Antibody substitutions against a bacterial S4 domain protein

The target is a bacterial RNA-binding S4 domain-containing protein.

Target sequence: MNEVRIKDAYIKLDQALKLSGACDLGSDAKYAIQGGKVSVNGEVEERRGRKLHPGDCFSFDGHDYRIVGA

Starting antibody Fv, with VH and VL each numbered sequentially: VH: QVQLVQSGGEVKKPGASVKVSCKASGYTFTDDYISWVRQAPGQGLEWMGWINPDYDAINYEQKFQGRVTMTTDTSTGTAYMELRSLTSDDTAVYYCARAKEIKYGGDAGRFMDVWGQGTTVTVSS VL: DIQLTQSPDSLAVSLGERATINCKSSQSFTFFPYAEKRLAWYQQKPGQPPKLLIYWASDRASGVPDRFSGSGSGTDFTLTISSLQAEDVAVYYCQQKRFATLTFGGGTKVDIK

Predicted complex (target, then binder):
């Protein structure tokens, strides 16, 4: 399981995709999310602004990521 | 001048761990990823994973998950790679490299533009 | 994940002649169709770390002589050395990043004939 460590209470899904390196551009993240290619906690998520808290997971392109608190 | 300077070579026994350091200078350490790449004798390049020093976002290559830990110390600009449960198959030169974001007509990519000198790890009984 | 296949595995070229190295990706970036040129080439001389040679398929890194050129997009990429010099004896690797994963080609060894 790959990890994305955050210092704030949450991170938005499009920011998490960029921070993890899964997407290099905001437009990449937008395309992936709105195209239904990203899952959050096992369910497709199409909102770029979906808030992810420590313990939440997202999946993209066969890779799984978990949000970890400071 | 951008520079990555790695720790010295090590000889290890099977079952031990090794921790390689990579000291970065000449740029803002949190701006770019540090990638770890190894090369066994006579073999090609094998990507192990990378770390984004900003928020310690980490991606490990699947082969190494569970055995590798990548960390950074932003106060010193230093990246670390620890490989555990060593076998003779882990004998290799280990490189760190800066994966710099470079833009192209509205696109962006990351390319390893600066490499450390390499750290030879030899695993033998 | 992406596989990068380089051809040939080794190449011997007379001094001053053209060397051509191919790299083929197992998949195009059809998911991000605008990412057609996300490929790099690295040069590794004996006993040295790799050195970035070409990025964005065709852009030369700082200090790289203009005899090195890259071309291609999508799945098929080429590195050309227009006039091989003695110092160009090396192994050449292509590399792509697809999402969070980096992949190297198997390498092409270039020698003087």
């Amino acid at each position: 399981m790959n990890e994305v460590r955050i210092k704030d209470a949450y991170i938005k899904l499009d920011q998490a995709l960029k921070l993890s390196g899964a997407c290099d551009l905001g437009s990449d993240a937008k395309y992936a999310i709105q195209g239904g290619k990203v899952s959050v906690n096992g369910e497709v998520e199409e909102r770029r602004g979906r808030k992810l808290h420590p313990g939440d997971c997202f999946s993209f392109d066969g890779h799984d990521y978990r949000i970890v608190g400071a | 001048q951008v520079q990555l300077v790695q720790s010295g070579g090590e000889v290890k026994k099977p079952g031990a761990s090794v921790k390689v350091s990579c000291k970065a200078s000449g740029y803002t350490f949190t701006d770019d990823y540090i990638s770890w790449v190894r090369q066994a004798p006579g073999q090609g390049l094998e990507w192990m994973g990378w770390i984004n020093p900003d928020y310690d976002a980490i991606n490990y290559e699947q082969k190494f998950q569970g055995r590798v830990t990548m960390t950074t110390d932003t106060s010193t600009g230093t990246a670390y790679m620890e490989l555990r449960s060593l076998t003779s198959d882990d004998t290799a030169v280990y490189y760190c490299a800066r994966a710099k974001e470079i833009k192209y007509g509205g696109d962006a990519g990351r390319f390893m533009d600066v490499w450390g000198q390499g750290t030879t790890v030899t695993v033998s009984s | 994940d992406i596989q990068l296949t380089q051809s040939p595995d080794s190449l011997a070229v007379s001094l001053g002649e053209r060397a051509t190295i191919n790299c083929k990706s197992s998949q195009s970036f059809t998911f991000f169709p605008y990412a057609e040129k996300r490929l790099a080439w690295y040069q590794q001389k004996p006993g040295q770390p790799p050195k970035l040679l070409i990025y964005w398929a065709s852009d030369r890194a700082s200090g790289v002589p203009d005899r090195f050129s890259g071309s291609g997009s999508g799945t098929d990429f080429t590195l050309t050395i227009s006039s091989l010099q003695a110092e160009d004896v090396a192994v050449y690797y292509c590399q792509q990043k697809r999402f969070a994963t980096l992949t190297f080609g198997g390498g092409t060894k270039v020698d003087i004939k």

All the structures and binding effects we discuss are model predictions, and experiments might tell a different story.

We begin with VL p.Arg38Leu, in CDR-L1, and computed binding goes down. The arginine forms salt bridges with the target's Asp24 and Asp28. Leucine is shorter and uncharged, so it has nothing to offer those carboxylates, and the mutant cannot be placed on the target with confidence. This acidic patch probably needs a positive partner. We keep the starting design.

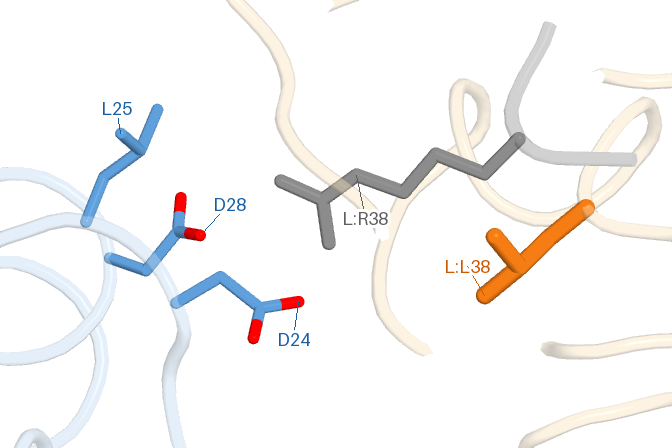
VL p.Arg38Leu beside target Asp24, Leu25 and Asp28, with the old side chain in gray, the new one in orange and target residues in blue. Here and below, any dashes link polar atoms that lie close in one sampled model; the text counts only contacts that most of the models share.

Our next mutant pairs VL p.Tyr34Arg in CDR-L1 with VL p.Phe99Trp in CDR-L3. Computed binding goes up. Tyr34 lies against the target's Asp28 and hydrogen bonds to it, whereas the arginine only brushes target Leu25 and Ser27. At VL 99, phenylalanine rests against target Ala22, Phe60 and Asp61, and tryptophan keeps Phe60 and Asp61 while exchanging Ala22 for Cys23.

The wider interface shifts too. VH Tyr55 gains a backbone hydrogen bond with target Arg5, and VH Ala57 meets target Val4, while VL Arg98 loses its salt bridge to target Asp61. The larger ring may fill its site better, but the substitutions arrive together, so we cannot credit either alone. Both go forward in the best design so far.

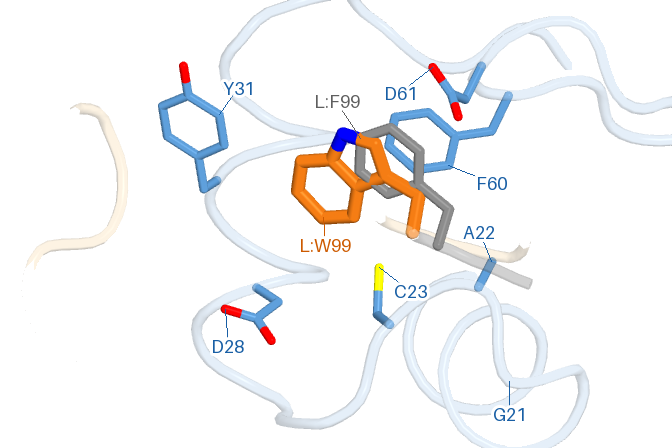
VL p.Phe99Trp among target Gly21, Ala22, Cys23, Asp28, Tyr31, Phe60 and Asp61.

With VL p.Glu36Asp, also in CDR-L1, computed binding stays about level. Neither residue makes a lasting contact with the target. Shortening a side chain by one methylene while keeping its charge presumably changes little that the target can sense. Glu36 stays.

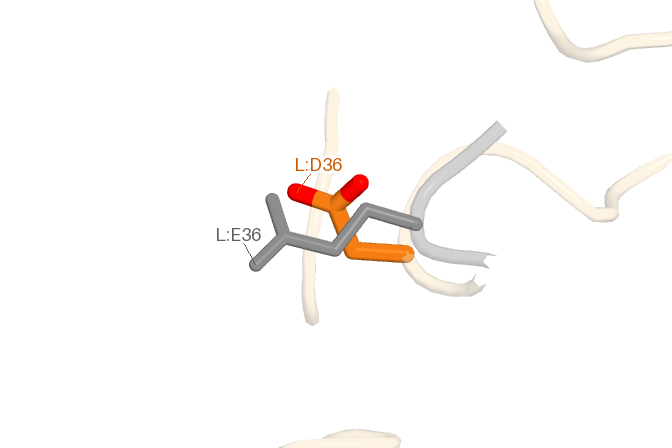
VL p.Glu36Asp, with no target residue near enough to be drawn.

Turning to CDR-H2, we try VH p.Tyr55Glu, and computed binding falls. The tyrosine sits against the target's Leu19 and makes that backbone hydrogen bond with Arg5. A glutamate might seem a natural partner for an arginine, yet it only grazes Arg5, and both of the tyrosine's interactions disappear. VH Tyr33 and Asn52 also lose hydrogen bonds to the target backbone. A likely reading is that the ring, by covering a hydrophobic leucine, helps seat this loop. We keep the tyrosine.

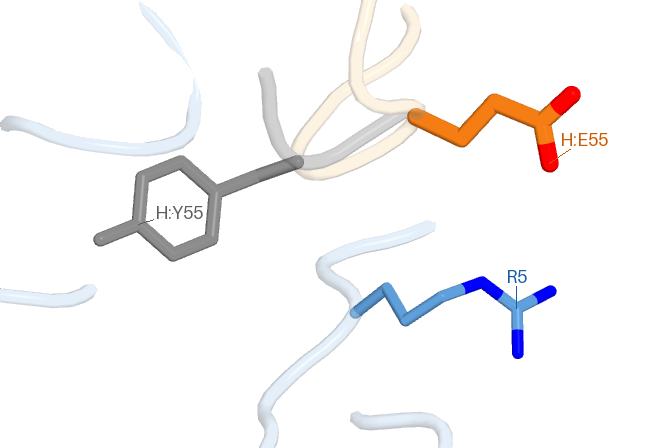
VH p.Tyr55Glu near target Arg5, with the old binder laid onto the new pose.

In the same loop, VH p.Asn52Tyr sends computed binding down. The asparagine hydrogen bonds to the backbone of target Leu19. Tyrosine leans against that leucine but gives up the bond, and VH Ala57 loses touch with target Val4. A compact polar group seems to fit here better than a bulky ring, which may displace its neighbours. Asn52 remains.

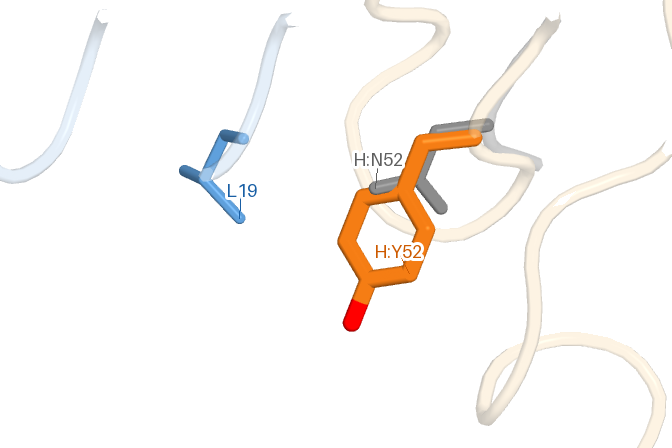
VH p.Asn52Tyr next to target Leu19.

Now take VL p.Lys97Asn, in CDR-L3. Computed binding drops sharply. The lysine does double duty on a target loop, hydrogen bonding to the backbone of Gly21 and forming a salt bridge with Asp24. Asparagine can donate hydrogen bonds, but it has neither the reach nor the charge, and no reliable arrangement of the complex emerges. We stay with the best design so far.

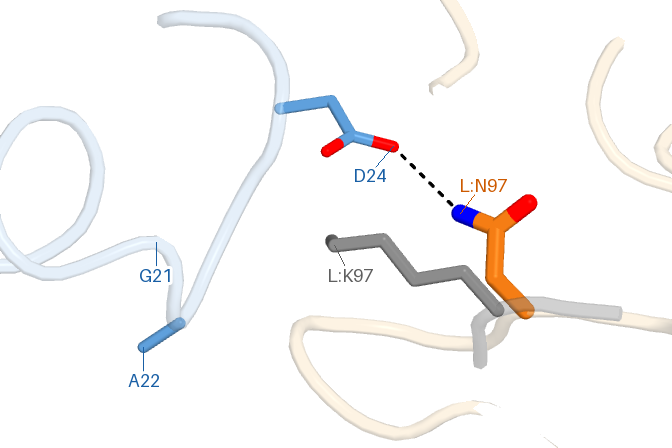
VL p.Lys97Asn with target Gly21, Ala22 and Asp24.

At the same position, VL p.Lys97Leu brings a large fall in computed binding. Leucine resembles the lysine's hydrocarbon stem but lacks the ammonium group that engages target Gly21 and Asp24, and again the binding geometry is uncertain. With both a polar and a hydrophobic replacement faring badly, we can infer that a positive charge on a long side chain is what matters. Lys97 is retained.

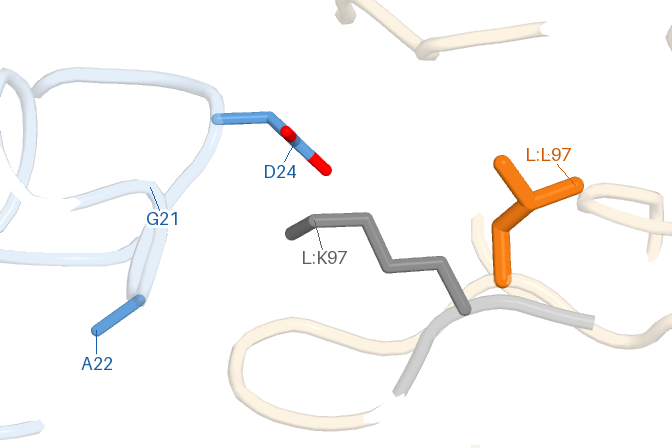
VL p.Lys97Leu near target Gly21, Ala22 and Asp24, with the mutant laid onto the earlier design's pose.

Further along CDR-L3 comes VL p.Ala100Leu, for which computed binding goes down steeply. The alanine's methyl group sits against target Ala22. With leucine there is no trustworthy pose, so we cannot say what the new side chain touches. Probably the space is too tight for it, and the extra bulk keeps the loop from settling. We keep the alanine.

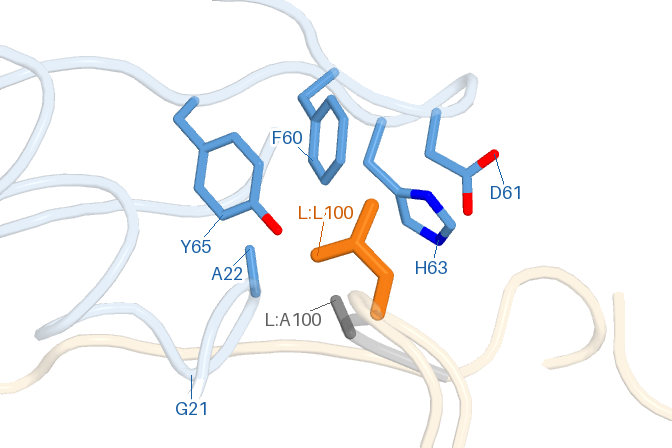
VL p.Ala100Leu amid target Gly21, Ala22, Phe60, Asp61, His63 and Tyr65.

Back in CDR-H2, VH p.Asp56Ser raises computed binding. The aspartate lies against target Arg5 and forms a salt bridge with it. Serine trades this for a backbone hydrogen bond with Arg5 and contact with target Leu19. Nearby, VH Tyr55 comes to rest on Arg5 and VH Ala57 on target Ser20, although VH Tyr33 and Asn52 lose their hydrogen bonds to the target backbone.

Why might giving up a salt bridge help? Charged groups pay a price for shedding water, and a small neutral residue may let the loop settle more comfortably beside the leucine. Ser56 joins the best design so far.

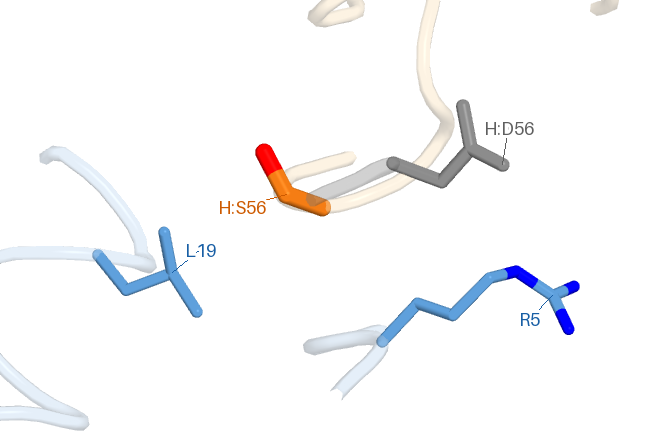
VH p.Asp56Ser beside target Arg5 and Leu19.

Next is VL p.Asp59Thr, in CDR-L2, and computed binding rises. Neither side chain has a steady contact with the target, so the contacts do not explain this result. Removing a negative charge could help indirectly, but that is only a guess. We carry Thr59 forward.

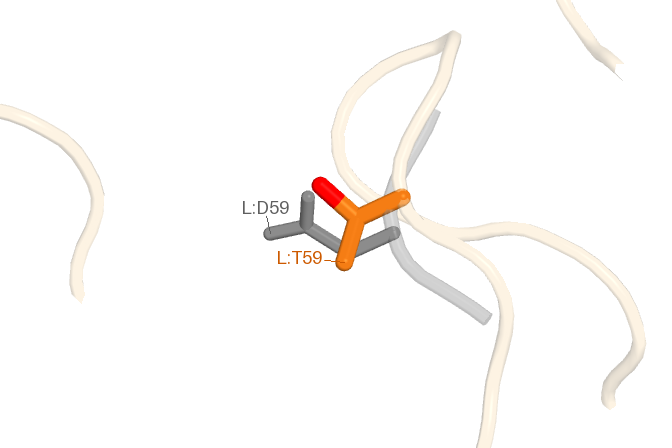
VL p.Asp59Thr, with no target residue close enough to appear.

On this background, VH p.Ser56Asp restores the original CDR-H2 residue, and computed binding declines. The salt bridge with target Arg5 returns, replacing the serine's backbone bond to Arg5 and its contact with Leu19. VH Asn52 recovers its hydrogen bond to the target, but farther off, VH Gln62 and Gln65 lose theirs to the backbone of target Gly62 and Met1. The comparison now favors serine in both directions, which suggests that this salt bridge is not worth its cost. Ser56 stays.

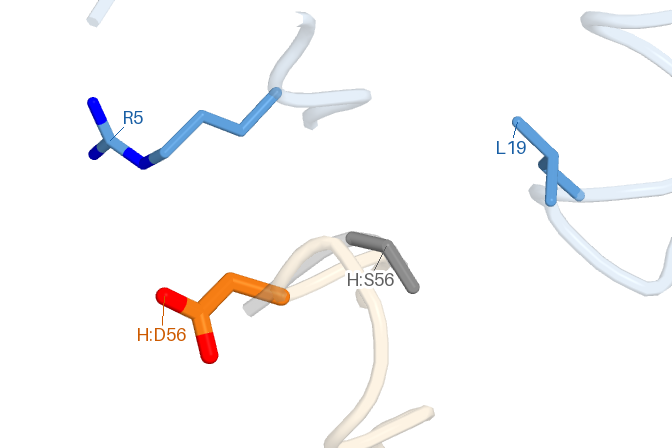
VH p.Ser56Asp with target Arg5 and Leu19.

Computed binding goes down with VH p.Ile58Lys, also in CDR-H2. Isoleucine and lysine make the same backbone hydrogen bond with target Glu3, on a strand, and the lysine forms no salt bridge with that glutamate. VH Tyr33 and Asn52 regain hydrogen bonds, but VH Ser56 loses its hold on target Arg5 and Leu19, and VH Asn59 its bond to target Asn2. Perhaps the long lysine pairs less well with a strand than a beta-branched residue does. We do not adopt it.

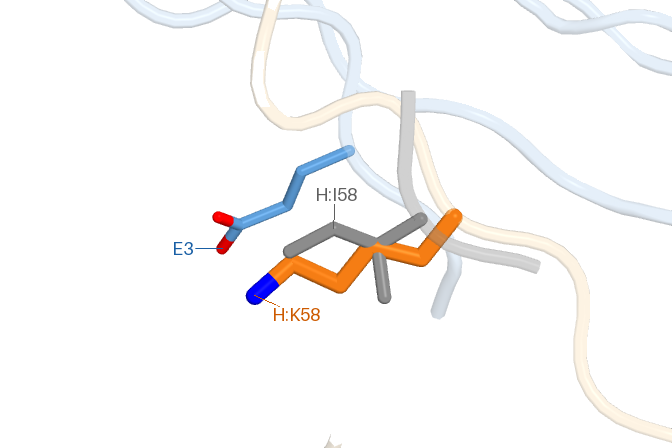
VH p.Ile58Lys alongside target Glu3.

We then combine VH p.Ala57Glu in CDR-H2 with VL p.Phe32Asn in CDR-L1, and computed binding plunges. Ala57 nestles against target Ser20, while Phe32 covers Ser27, Asp28 and Tyr31 on a target helix. The mutant has no dependable placement on the target. Glutamate could be crowding a charge into a small space, and asparagine removes a broad aromatic surface. Either or both could be responsible, and neither is carried forward.

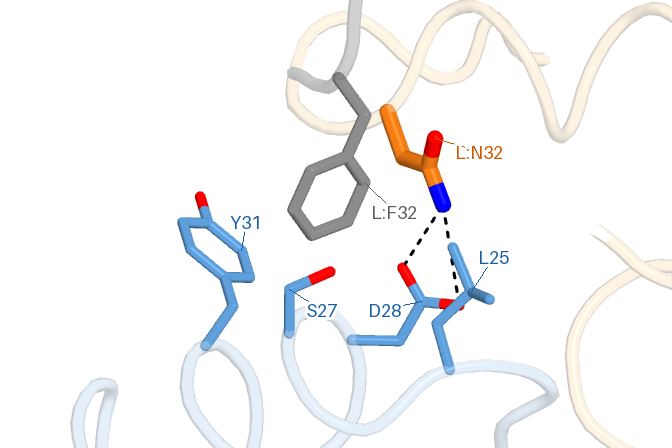
VL p.Phe32Asn near target Leu25, Ser27, Asp28 and Tyr31.

In CDR-H3, VH p.Gly106Val lowers computed binding. Glycine and valine each make only glancing contact with target Leu25, so the added hydrocarbon finds nothing new, and VL Phe32 slips off target Asp28. The local contacts explain little, though the loop may need a backbone shape that glycine adopts more easily. We keep Gly106.

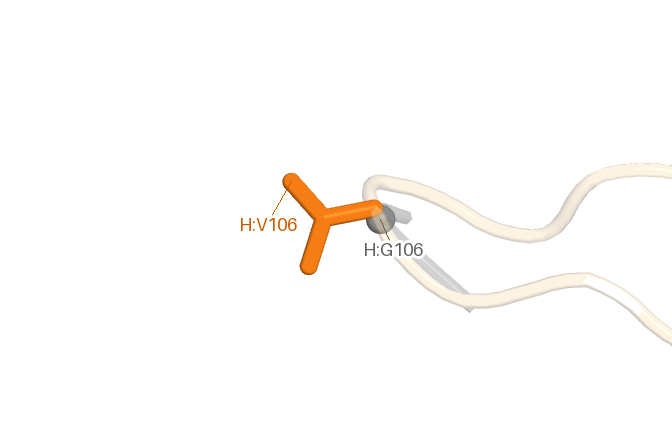
VH p.Gly106Val, with no target residue within drawing range.

Returning to CDR-H2 with VH p.Ile58Thr, we see computed binding go up. Threonine keeps the isoleucine's backbone pairing with target Glu3, and its hydroxyl allows further hydrogen bonding to target Asn2 and the Glu3 backbone. VH Tyr33 also gains bonds to the backbone of target Lys18 and Leu19. VH Ser56 and Asn59 lose the same contacts as in the lysine mutant, so those losses alone cannot account for the lysine's result. Threonine probably suits this strand because it stays short and beta-branched while adding a polar group. We keep it.

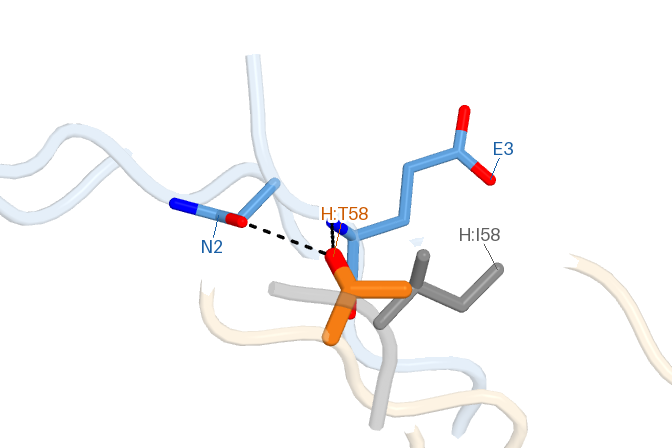
VH p.Ile58Thr alongside target Asn2 and Glu3.

That gives us the best design overall, with VH p.Asp56Ser and p.Ile58Thr, and VL p.Tyr34Arg, p.Asp59Thr and p.Phe99Trp. Its computed binding is far above that of the starting design, and its interface is predicted with confidence.

Final sequence: VH: QVQLVQSGGEVKKPGASVKVSCKASGYTFTDDYISWVRQAPGQGLEWMGWINPDYSATNYEQKFQGRVTMTTDTSTGTAYMELRSLTSDDTAVYYCARAKEIKYGGDAGRFMDVWGQGTTVTVSS VL: DIQLTQSPDSLAVSLGERATINCKSSQSFTFFPRAEKRLAWYQQKPGQPPKLLIYWASTRASGVPDRFSGSGSGTDFTLTISSLQAEDVAVYYCQQKRWATLTFGGGTKVDIK

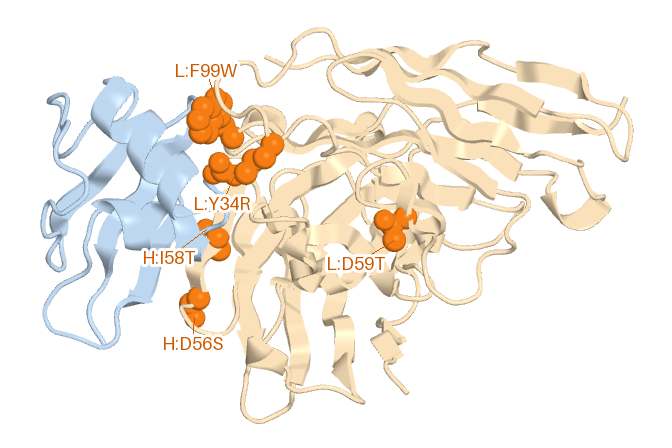
The whole final complex, with the target in pale blue, the binder in pale orange and the side chains that differ from the start as orange spheres.

So what does this target want? On the VL side, the predictions favor long, positive side chains, with Lys97 at target Gly21 and Asp24, and Arg38 at target Asp24 and Asp28. They favor a small residue at VL 100, against target Ala22. Aromatic rings supply broad contact, VL Phe32 over target Asp28 and Tyr31, and VL Trp99 among target Cys23, Ala32, Phe60 and Asp61, although neither position is tested alone. The same caution applies to VL Arg34, which ends up hydrogen bonded to target Ser27. VL Thr59 is favored without any direct contact.

On the VH side, the predictions favor a CDR-H2 that follows the backbone of the target's N-terminal strand and the helix around Leu19. That means a short, polar, beta-branched residue at VH 58 for target Asn2 and Glu3, an aromatic ring at VH 55 over target Leu19, a compact hydrogen bonder at VH 52 and a small neutral residue at VH 56.

The predictions argue against removing the positive charges that face target Asp24 and Asp28, and against adding bulk at VL 100, VH 52 or VH 106. They also discourage placing a charge at VH 55, 56 or 58 simply because the target has an opposite charge nearby.